# A minibinder against an archaeal thioredoxin-like protein

The starting design was a helical minibinder of 82 residues that sat against a thioredoxin-like fold domain-containing protein from Archaea. All structures and changes in binding described here were computed, and none was measured.

Target sequence: MFSENELNDIKREMSKLKNKVVLKLFTDFKTQEDGSKIRKCMACEGAFELLKTLENFSNGKLKIEEVSTEENEEEAERYNVSKIPTILFVDENGKDIIRYLAYPTGSEFVPFLNSIQYFSGIRPYYSDQIITHLKKIKKSNMKIFITPTCPYCPMTVPVLTLFAIVSKGKISAEIIDVNLNPDIGMKYQVQGVPHTVINEKDHIYGQFTPQDLLDKLVGVKGRDFGGMYG

Starting binder: MELTEEQAEDLADYLGVFPFFIRAQLANPDSSDEMIDQYIRMIEGLIDYLEDKERRGEADDQARRVLALARAIKADLERRRQ

Predicted starting complex, target first:
């Protein structure tokens, strides 16, 4: 999965987490008589192995809580989880701030790791701008559609997750792998990636900067944010 | 353009991306025009932020190093676009 140099980079970055991060991973596991867990969903097995590896590198800062949709239907319903694997970034009160409908491999991996760092408390310079304008932004939801081979997604996805994290979920973010969730991609008529949907009706095609997203969310008058078409 | 480890760490502190990722992206000779244009827009945002910080007298030594570095990166990206 990773070269030795890549593993060393990952270990170094995971050691920088500031605060505890809890991720809930929803899979289809079934507990066997010997206590072992078997997952029929291939992406679920991959997601579990990836997250346990990150947990092991995190010096106790990352905690993975796996939930079986087969054995704990009540928890899946509570979080409105109907797709697997699903990874939820949950705050200290159990509120999901970010929802990842993905097994984040390929070009999806780096932005996923970035989001863990942001969720732990690491903040790039743009955080100040989000905080300053947050009261001008209505409660909002954002979906971004991606694939593991999307070259433009790695610099775009962390923009969404930063807004969700800094706003403490006032602006929620859902990251959706179209290959694993083709039904959702079809529902939103996704033709290329990245493709972002804000509040179920505003579409952004292609990549954007933090300022572009901020302008869109505050409703800058006269601005038509069209982006690239896929 | 190749960055030293220290330069990549300084830039990463501001951009919130990984030093290894920044180095890989800037060293990649095969980046598309669209990727380069996006990198220019991102670095322009950082330059604007740091110039404002400098005008307000709030720039420390790291901020000054990163501002100089960001300007050099922008110039390099613009040369690649020509």
């Amino acid at each position: 999965m990773f070269s030795e140099n890549e593993l060393n980079d990952i270990k170094r970055e995971m050691s920088k987490l500031k605060n505890k991060v809890v991720l809930k991973l929803f899979t289809d596991f079934k507990t066997q008589e010997d206590g072992s867990k078997i997952r029929k969903c291939m992406a679920c097995e991959g997601a579990f192995e990836l997250l346990k590896t990150l947990e092991n590198f995190s010096n106790g800062k990352l905690k993975i809580e796996e939930v079986s949709t087969e054995e704990n239907e009540e928890e899946a319903e509570r979080y409105n989880v109907s797709k697997i694997p699903t990874i939820l970034f949950v705050d200290e009160n159990g509120k999901d701030i970010i929802r990842y409908l993905a097994y984040p491999t390929g070009s999806e991996f780096v932005p996923f790791l970035n989001s863990i760092q942001y969720f732990s408390g690491i903040r790039p310079y743009y955080s100040d701008q989000i905080i300053t304008h947050l009261k001008k932004i209505k409660k909002s939801n954002m979906k971004i559609f991606i694939t593991p081979t999307c070259p433009y997604c790695p610099m775009t996805v962390p923009v969404l997750t930063l807004f969700a994290i800094v706003s403490k979920g006032k602006i929620s973010a859902e990251i959706i792998d179209v290959n694993l969730n083709p039904d959702i991609g079809m529902k939103y008529q996704v033709q290329g990636v990245p493709h972002t949907v804000i509040n179920e009706k505003d579409h952004i095609y292609g990549q954007f900067t933090p300022q572009d997203l901020l302008d869109k969310l505050v409703g800058v008058k006269g601005r038509d944010f069209g982006g690239m078409y896929g | 353009m190749e960055l030293t480890e220290e330069q990549a760490e300084d830039l990463a502190d501001y951009l919130g991306v990984f030093p290894f990722f920044i180095r890989a992206q800037l060293a990649n000779p095969d980046s598309s025009d669209e990727m380069i244009d996006q990198y220019i827009r991102m670095i322009e945002g950082l330059i604007d932020y740091l110039e404002d910080k400098e005008r307000r007298g709030e720039a420390d030594d790291q901020a000054r190093r990163v501002l100089a570095l960001a300007r050099a990166i922008k110039a390099d990206l613009e040369r690649r676009r020509q």

In the loop after the binder's first helix, G16 made backbone hydrogen bonds to target N114 and Y118, while F18 lay against target E13, V110, L113, N114 and Q117. Helix 2 added F20 and F21 nearby. Helix 3 ran from target Y152, past T209, to target Y125, which met binder L46 and Y49. Mutations always refer to the binder.

## Helix 3 and its surroundings

E9L+M42I was predicted to bind far worse than the start, which remained the current lead. Leucine gave up a salt bridge to target K16, though it also removed a negative charge near target E13. Binder M42 had rested on target T209 and P210, whereas I42 met target P154. The whole pose shifted, obscuring each mutation's share.

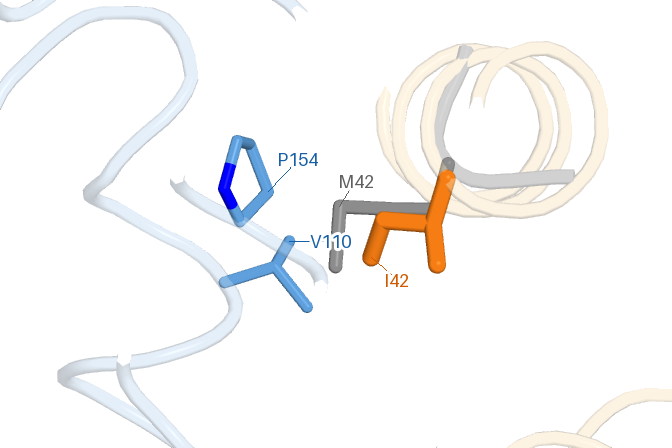
M42I near target V110 and P154, with the old binder laid onto the new pose (old side chain gray, new orange, target residues blue). Throughout, dashed lines are the polar contacts of just the one model drawn; the description keeps to bonds found in a majority of the models.

With S32P+Y39W, the modelled interface improved, and this variant became the current lead. Proline lost the serine's hydrogen bond to target Y152, but tryptophan settled against target M155, which the tyrosine had only grazed. Binder Y49 also gained a hydrogen bond to target D128. The larger ring may have buried more nonpolar surface, and proline may have stiffened its loop.

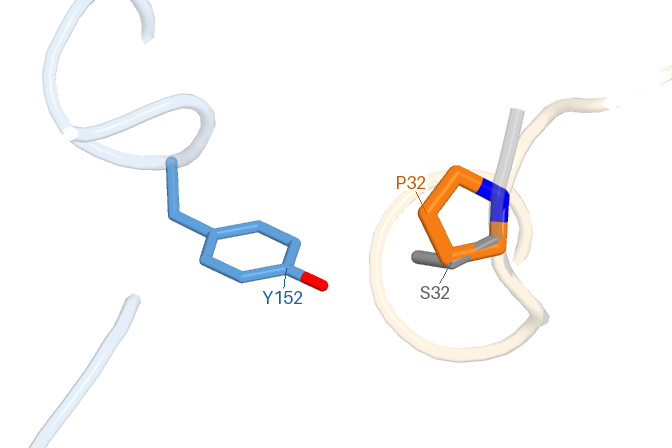
S32P beside target Y152.

V17L+R41N gave higher predicted affinity, and both mutations were carried forward. In the loop, leucine kept a light touch on target N114 and extended it to P154 and M155. Binder N41 stayed against target T209 without the arginine's salt bridge to target D212. Among other shifts, binder L15 and M42 gained contacts with target Y125, and binder Q38 moved its hydrogen bond from target F208 to T156. Neither mutation could be credited alone.

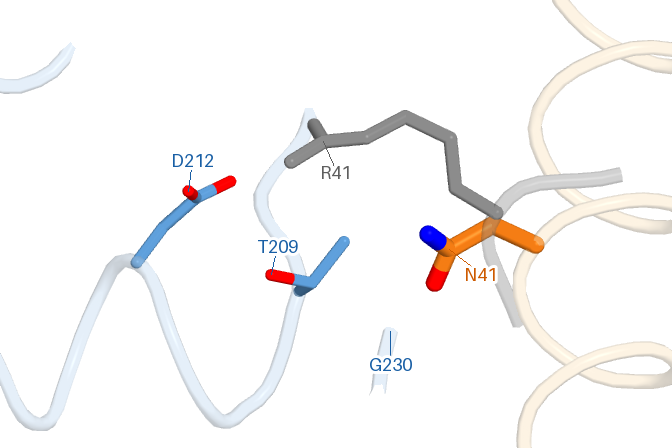
R41N with target T209, D212 and G230.

## The loop between helices 1 and 2

G16Y+L46Q lowered predicted affinity sharply. No reliable pose emerged, so the new contacts were unknown. Glycine allows backbone shapes that tyrosine disfavors, perhaps including the one that bonded to target N114 and Y118. Glutamine also put a polar group where leucine had covered target Y125.

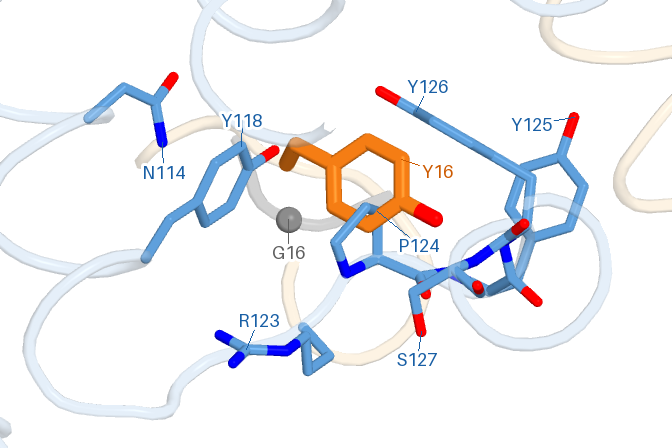
G16Y laid onto the earlier pose, near target N114, Y118 and Y125.

For L15V+F18S, the modelled interface deteriorated greatly, and the binder could not be placed with confidence. Binder L15 had leaned on target Y125, and F18 had covered the patch around target V110 and L113. Both replacements were smaller and probably left nonpolar surface uncovered.

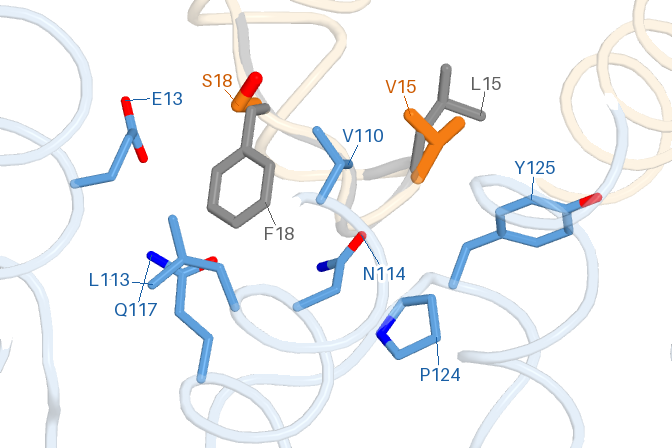
F18S and L15V laid onto the earlier pose, with target V110, L113 and Y125.

L17P+F20M was predicted to bind much worse. Methionine kept the phenylalanine's contact with target D9 but not E13, and proline only brushed target N114 and Y118. Binder G16 lost its hydrogen bond to target Y118, and binder F18 left target Q117, suggesting that proline had distorted the loop between them.

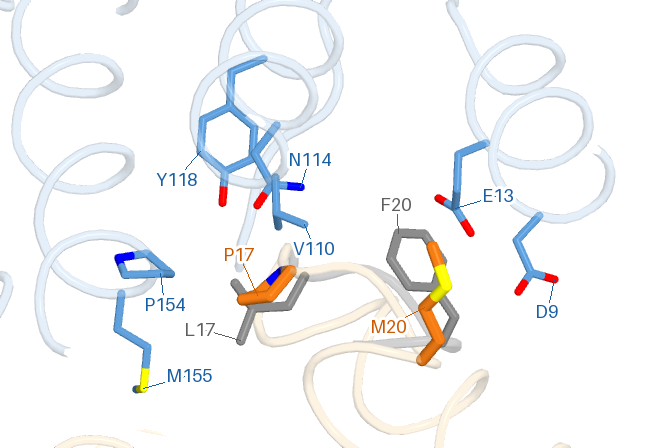
L17P and F20M with target D9, E13, N114 and Y118.

Predicted affinity was far lower for L17E+F18T+P19N+M35Y, which had no dependable pose. Three consecutive nonpolar residues had become polar or charged, plausibly a poor match for target V110, L113 and M155. Replacing binder M35, which had lain on target Y152, may also have contributed.

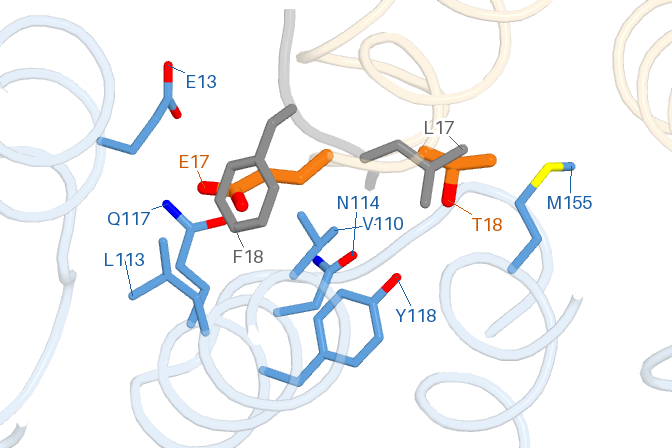
F18T and L17E laid onto the earlier pose, near target V110, L113, N114 and M155.

## Along helix 3

F21Y+Q38F+N41R+D48R left predicted affinity about the same, and the current lead was kept. Binder F38 traded a hydrogen bond to target T156 for packing on F208 and T209, while binder R41 restored the salt bridge to target D212. Binder Y21 lost target V110, and position 48 had no steady contact before or after. Gains and losses may have cancelled.

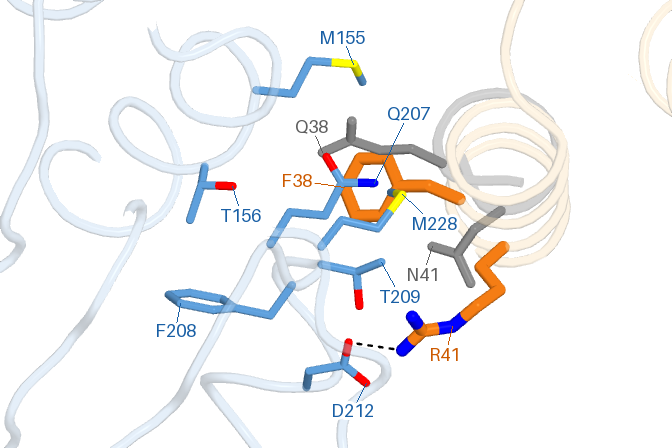
Q38F and N41R with target T156, F208, T209 and D212.

G16A+E34F+Q38H+D48N made the modelled interface deteriorate markedly. Alanine touched target Y118 but no longer hydrogen-bonded to it. Likewise, binder F34 lost the backbone bond to target Q207, and binder H38 lost the bond to target T156. The new packing apparently did not compensate, although the previous variant had shed those last two bonds without net cost, which cast suspicion on G16A.

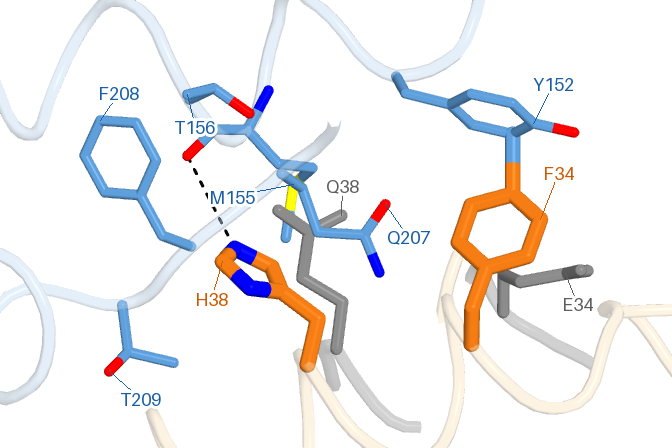
Q38H and E34F with target Y152, T156 and Q207.

L15D+Q38H+G45K+L46H had much lower predicted affinity and yielded no trustworthy pose. Binder positions 15, 45 and 46 had all bordered target Y125. Surrounding that aromatic ring with charged or polar groups probably made its burial costly, though the effect of H38 could not be separated.

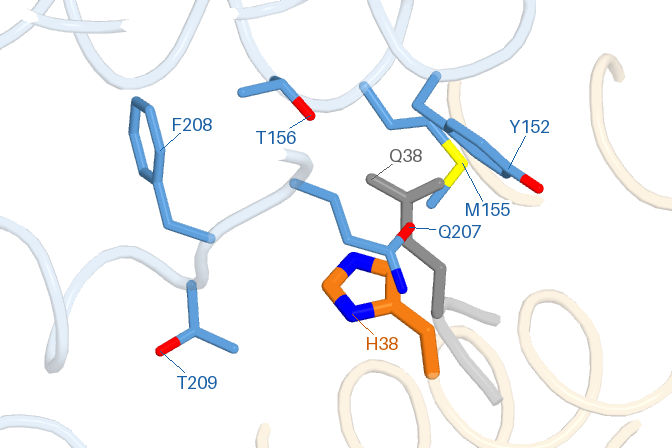
Q38H laid onto the earlier pose, near target M155, T156 and Q207.

L46F+D48L was predicted to bind far worse, with its placement uncertain. Binder D48 had made no lasting target contact, so the likelier cause was position 46. Phenylalanine retained the leucine's nonpolar character but may have been too bulky beside target Y125.

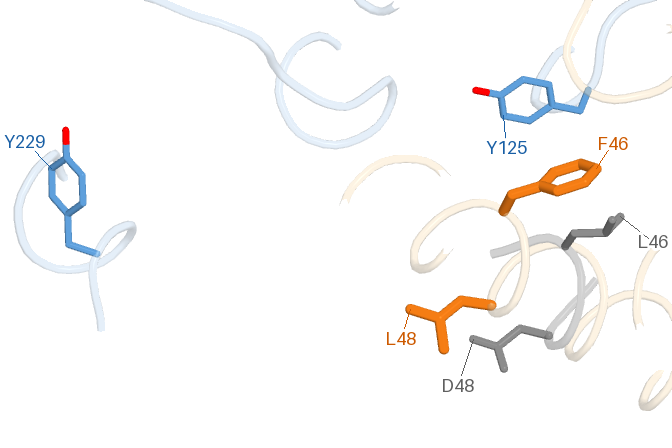
L46F and D48L with target Y125 and Y229.

## The patches around target V110 and Y125

With F18S+D48R, predicted affinity fell steeply. Serine only skimmed target E13 and V110, giving up the ring's contacts with L113, N114 and Q117, and binder M42 lost its hold on target Y125. Binder R48 made no steady contact and had been tolerated in an earlier combination, pointing to F18S as the probable cause.

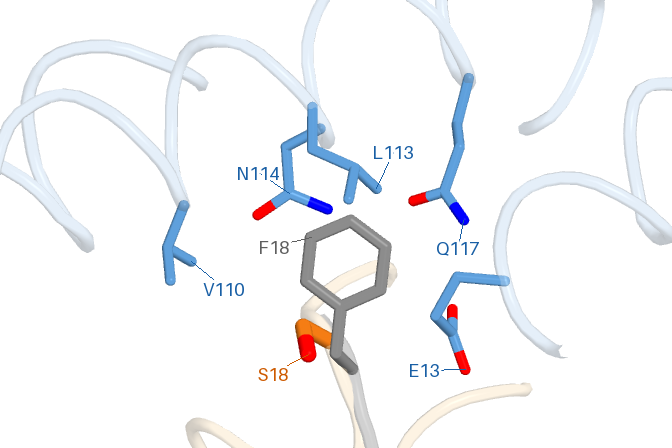
F18S with target E13, V110, L113, N114 and Q117.

The modelled interface deteriorated severely with L46Y+D48R, leaving no credible pose. This second aromatic replacement supported the inference that the space beside target Y125 suited leucine's smaller, branched shape.

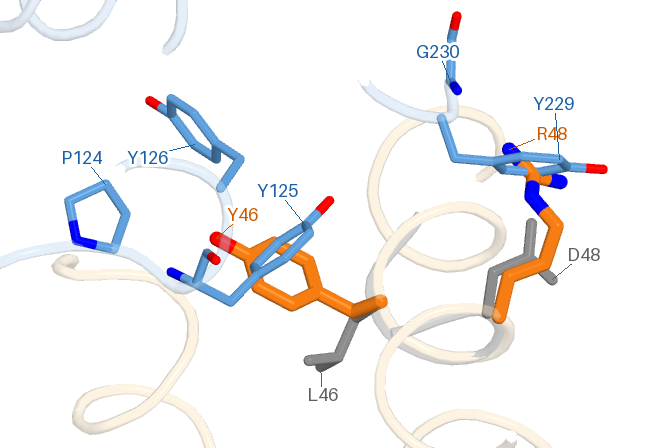
L46Y and D48R laid onto the earlier pose, near target Y125 and Y229.

F21I+Y49Q gave far lower predicted affinity, and its contacts could not be assigned. Binder F21 had spanned target V110, P154 and M155, while binder Y49 had rested on target Y125. Losing either ring could have removed important packing.

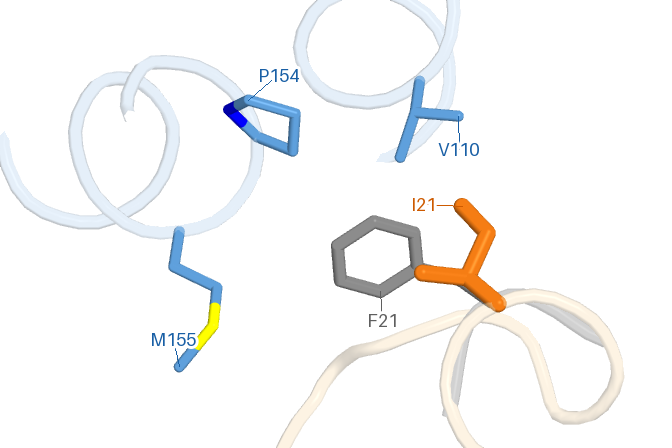
F21I laid onto the earlier pose, with target V110, P154 and M155.

## Around the start of helix 2

P19A+D48S was predicted to bind much worse and had no well-defined pose. Binder P19 had touched only target E13, so contacts alone hardly explained the size of the loss. Proline often favors the start of a helix and may have held this turn in shape.

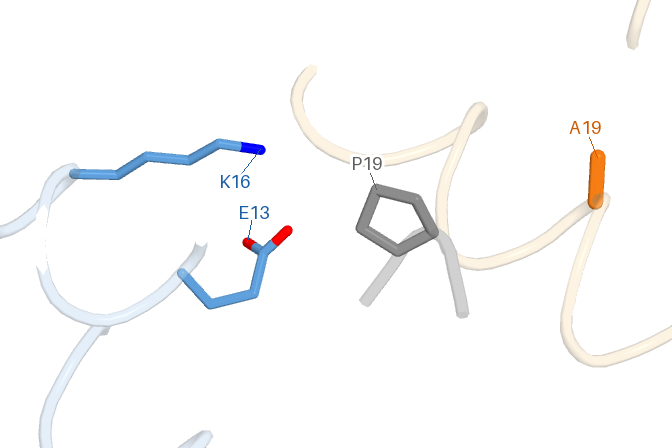
P19A laid onto the earlier pose, beside target E13 and K16.

E9Q+F18P+S31L+N41R was predicted to bind better and became the current lead. Glutamine replaced the salt bridge to target K16 with a hydrogen bond and removed the like charge near target E13. Proline kept contact with target E13, V110 and N114, while binder F20 spread onto target V110 and L113. Unlike serine or threonine, proline offered a rigid, nonpolar ring, which may explain why it was tolerated here. Binder R41 and Q38 engaged target Y229, and binder L31 made no steady contact. No single mutation's contribution was isolated.

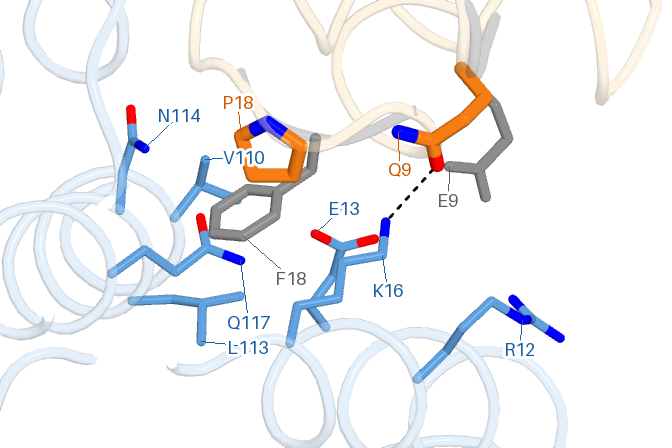
F18P and E9Q with target E13, K16, V110 and N114.

F20S+R71K lowered predicted affinity greatly. Serine lost all the ring's contacts with target D9, E13, V110 and L113, and binder P18 and P19 came away from target E13. Position 71, in helix 4, had no stable target contact in either form, making F20S the likely cause.

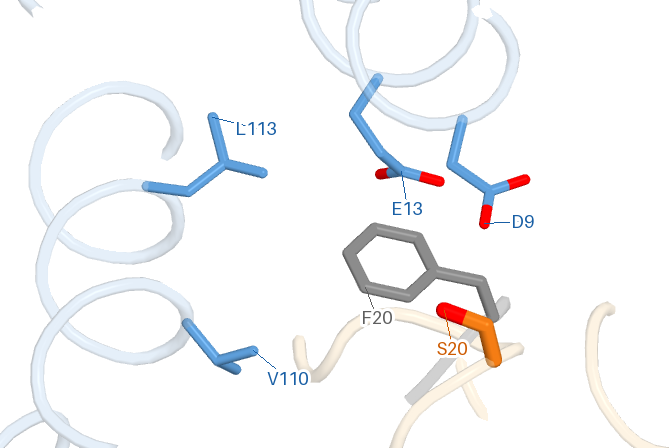
F20S with target D9, E13, V110 and L113.

## The whole interface

The best design was the E9Q+F18P+S31L+N41R variant. With position 41 back to arginine, it differed from the start by E9Q+V17L+F18P+S31L+S32P+Y39W. Its predicted affinity was far higher than the start's, and its interface was modelled with confidence.

Final binder: MELTEEQAQDLADYLGLPPFFIRAQLANPDLPDEMIDQWIRMIEGLIDYLEDKERRGEADDQARRVLALARAIKADLERRRQ

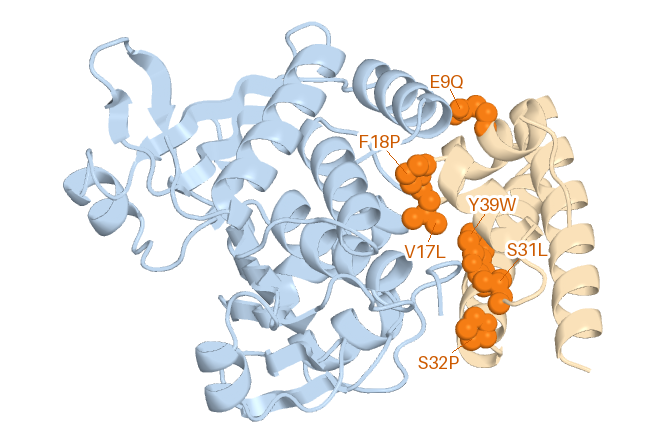
The final complex, with the target pale blue, the binder pale orange and side chains that differ from the start as orange spheres.

The predictions favored nonpolar cover for target V110, L113, P154 and M155, supplied by binder F20, F21 and W39, with proline or phenylalanine at 18. They also favored binder G16 for backbone bonds to target N114 and Y118, followed by L17 and P19 in the binder's turn. Target Y125 was best served by binder L46 and Y49, alongside a backbone bond from binder Y14. Binder E34 and M35 covered target Y152, and a neutral Q9 suited the mixed charges of target E13 and K16. The salt bridge from binder position 41 appeared dispensable.

Although the mutations always came in combination, the predictions argued against a side chain at binder position 16, proline at 17, small polar residues at 18 or 20, and aromatic or polar replacements at 46.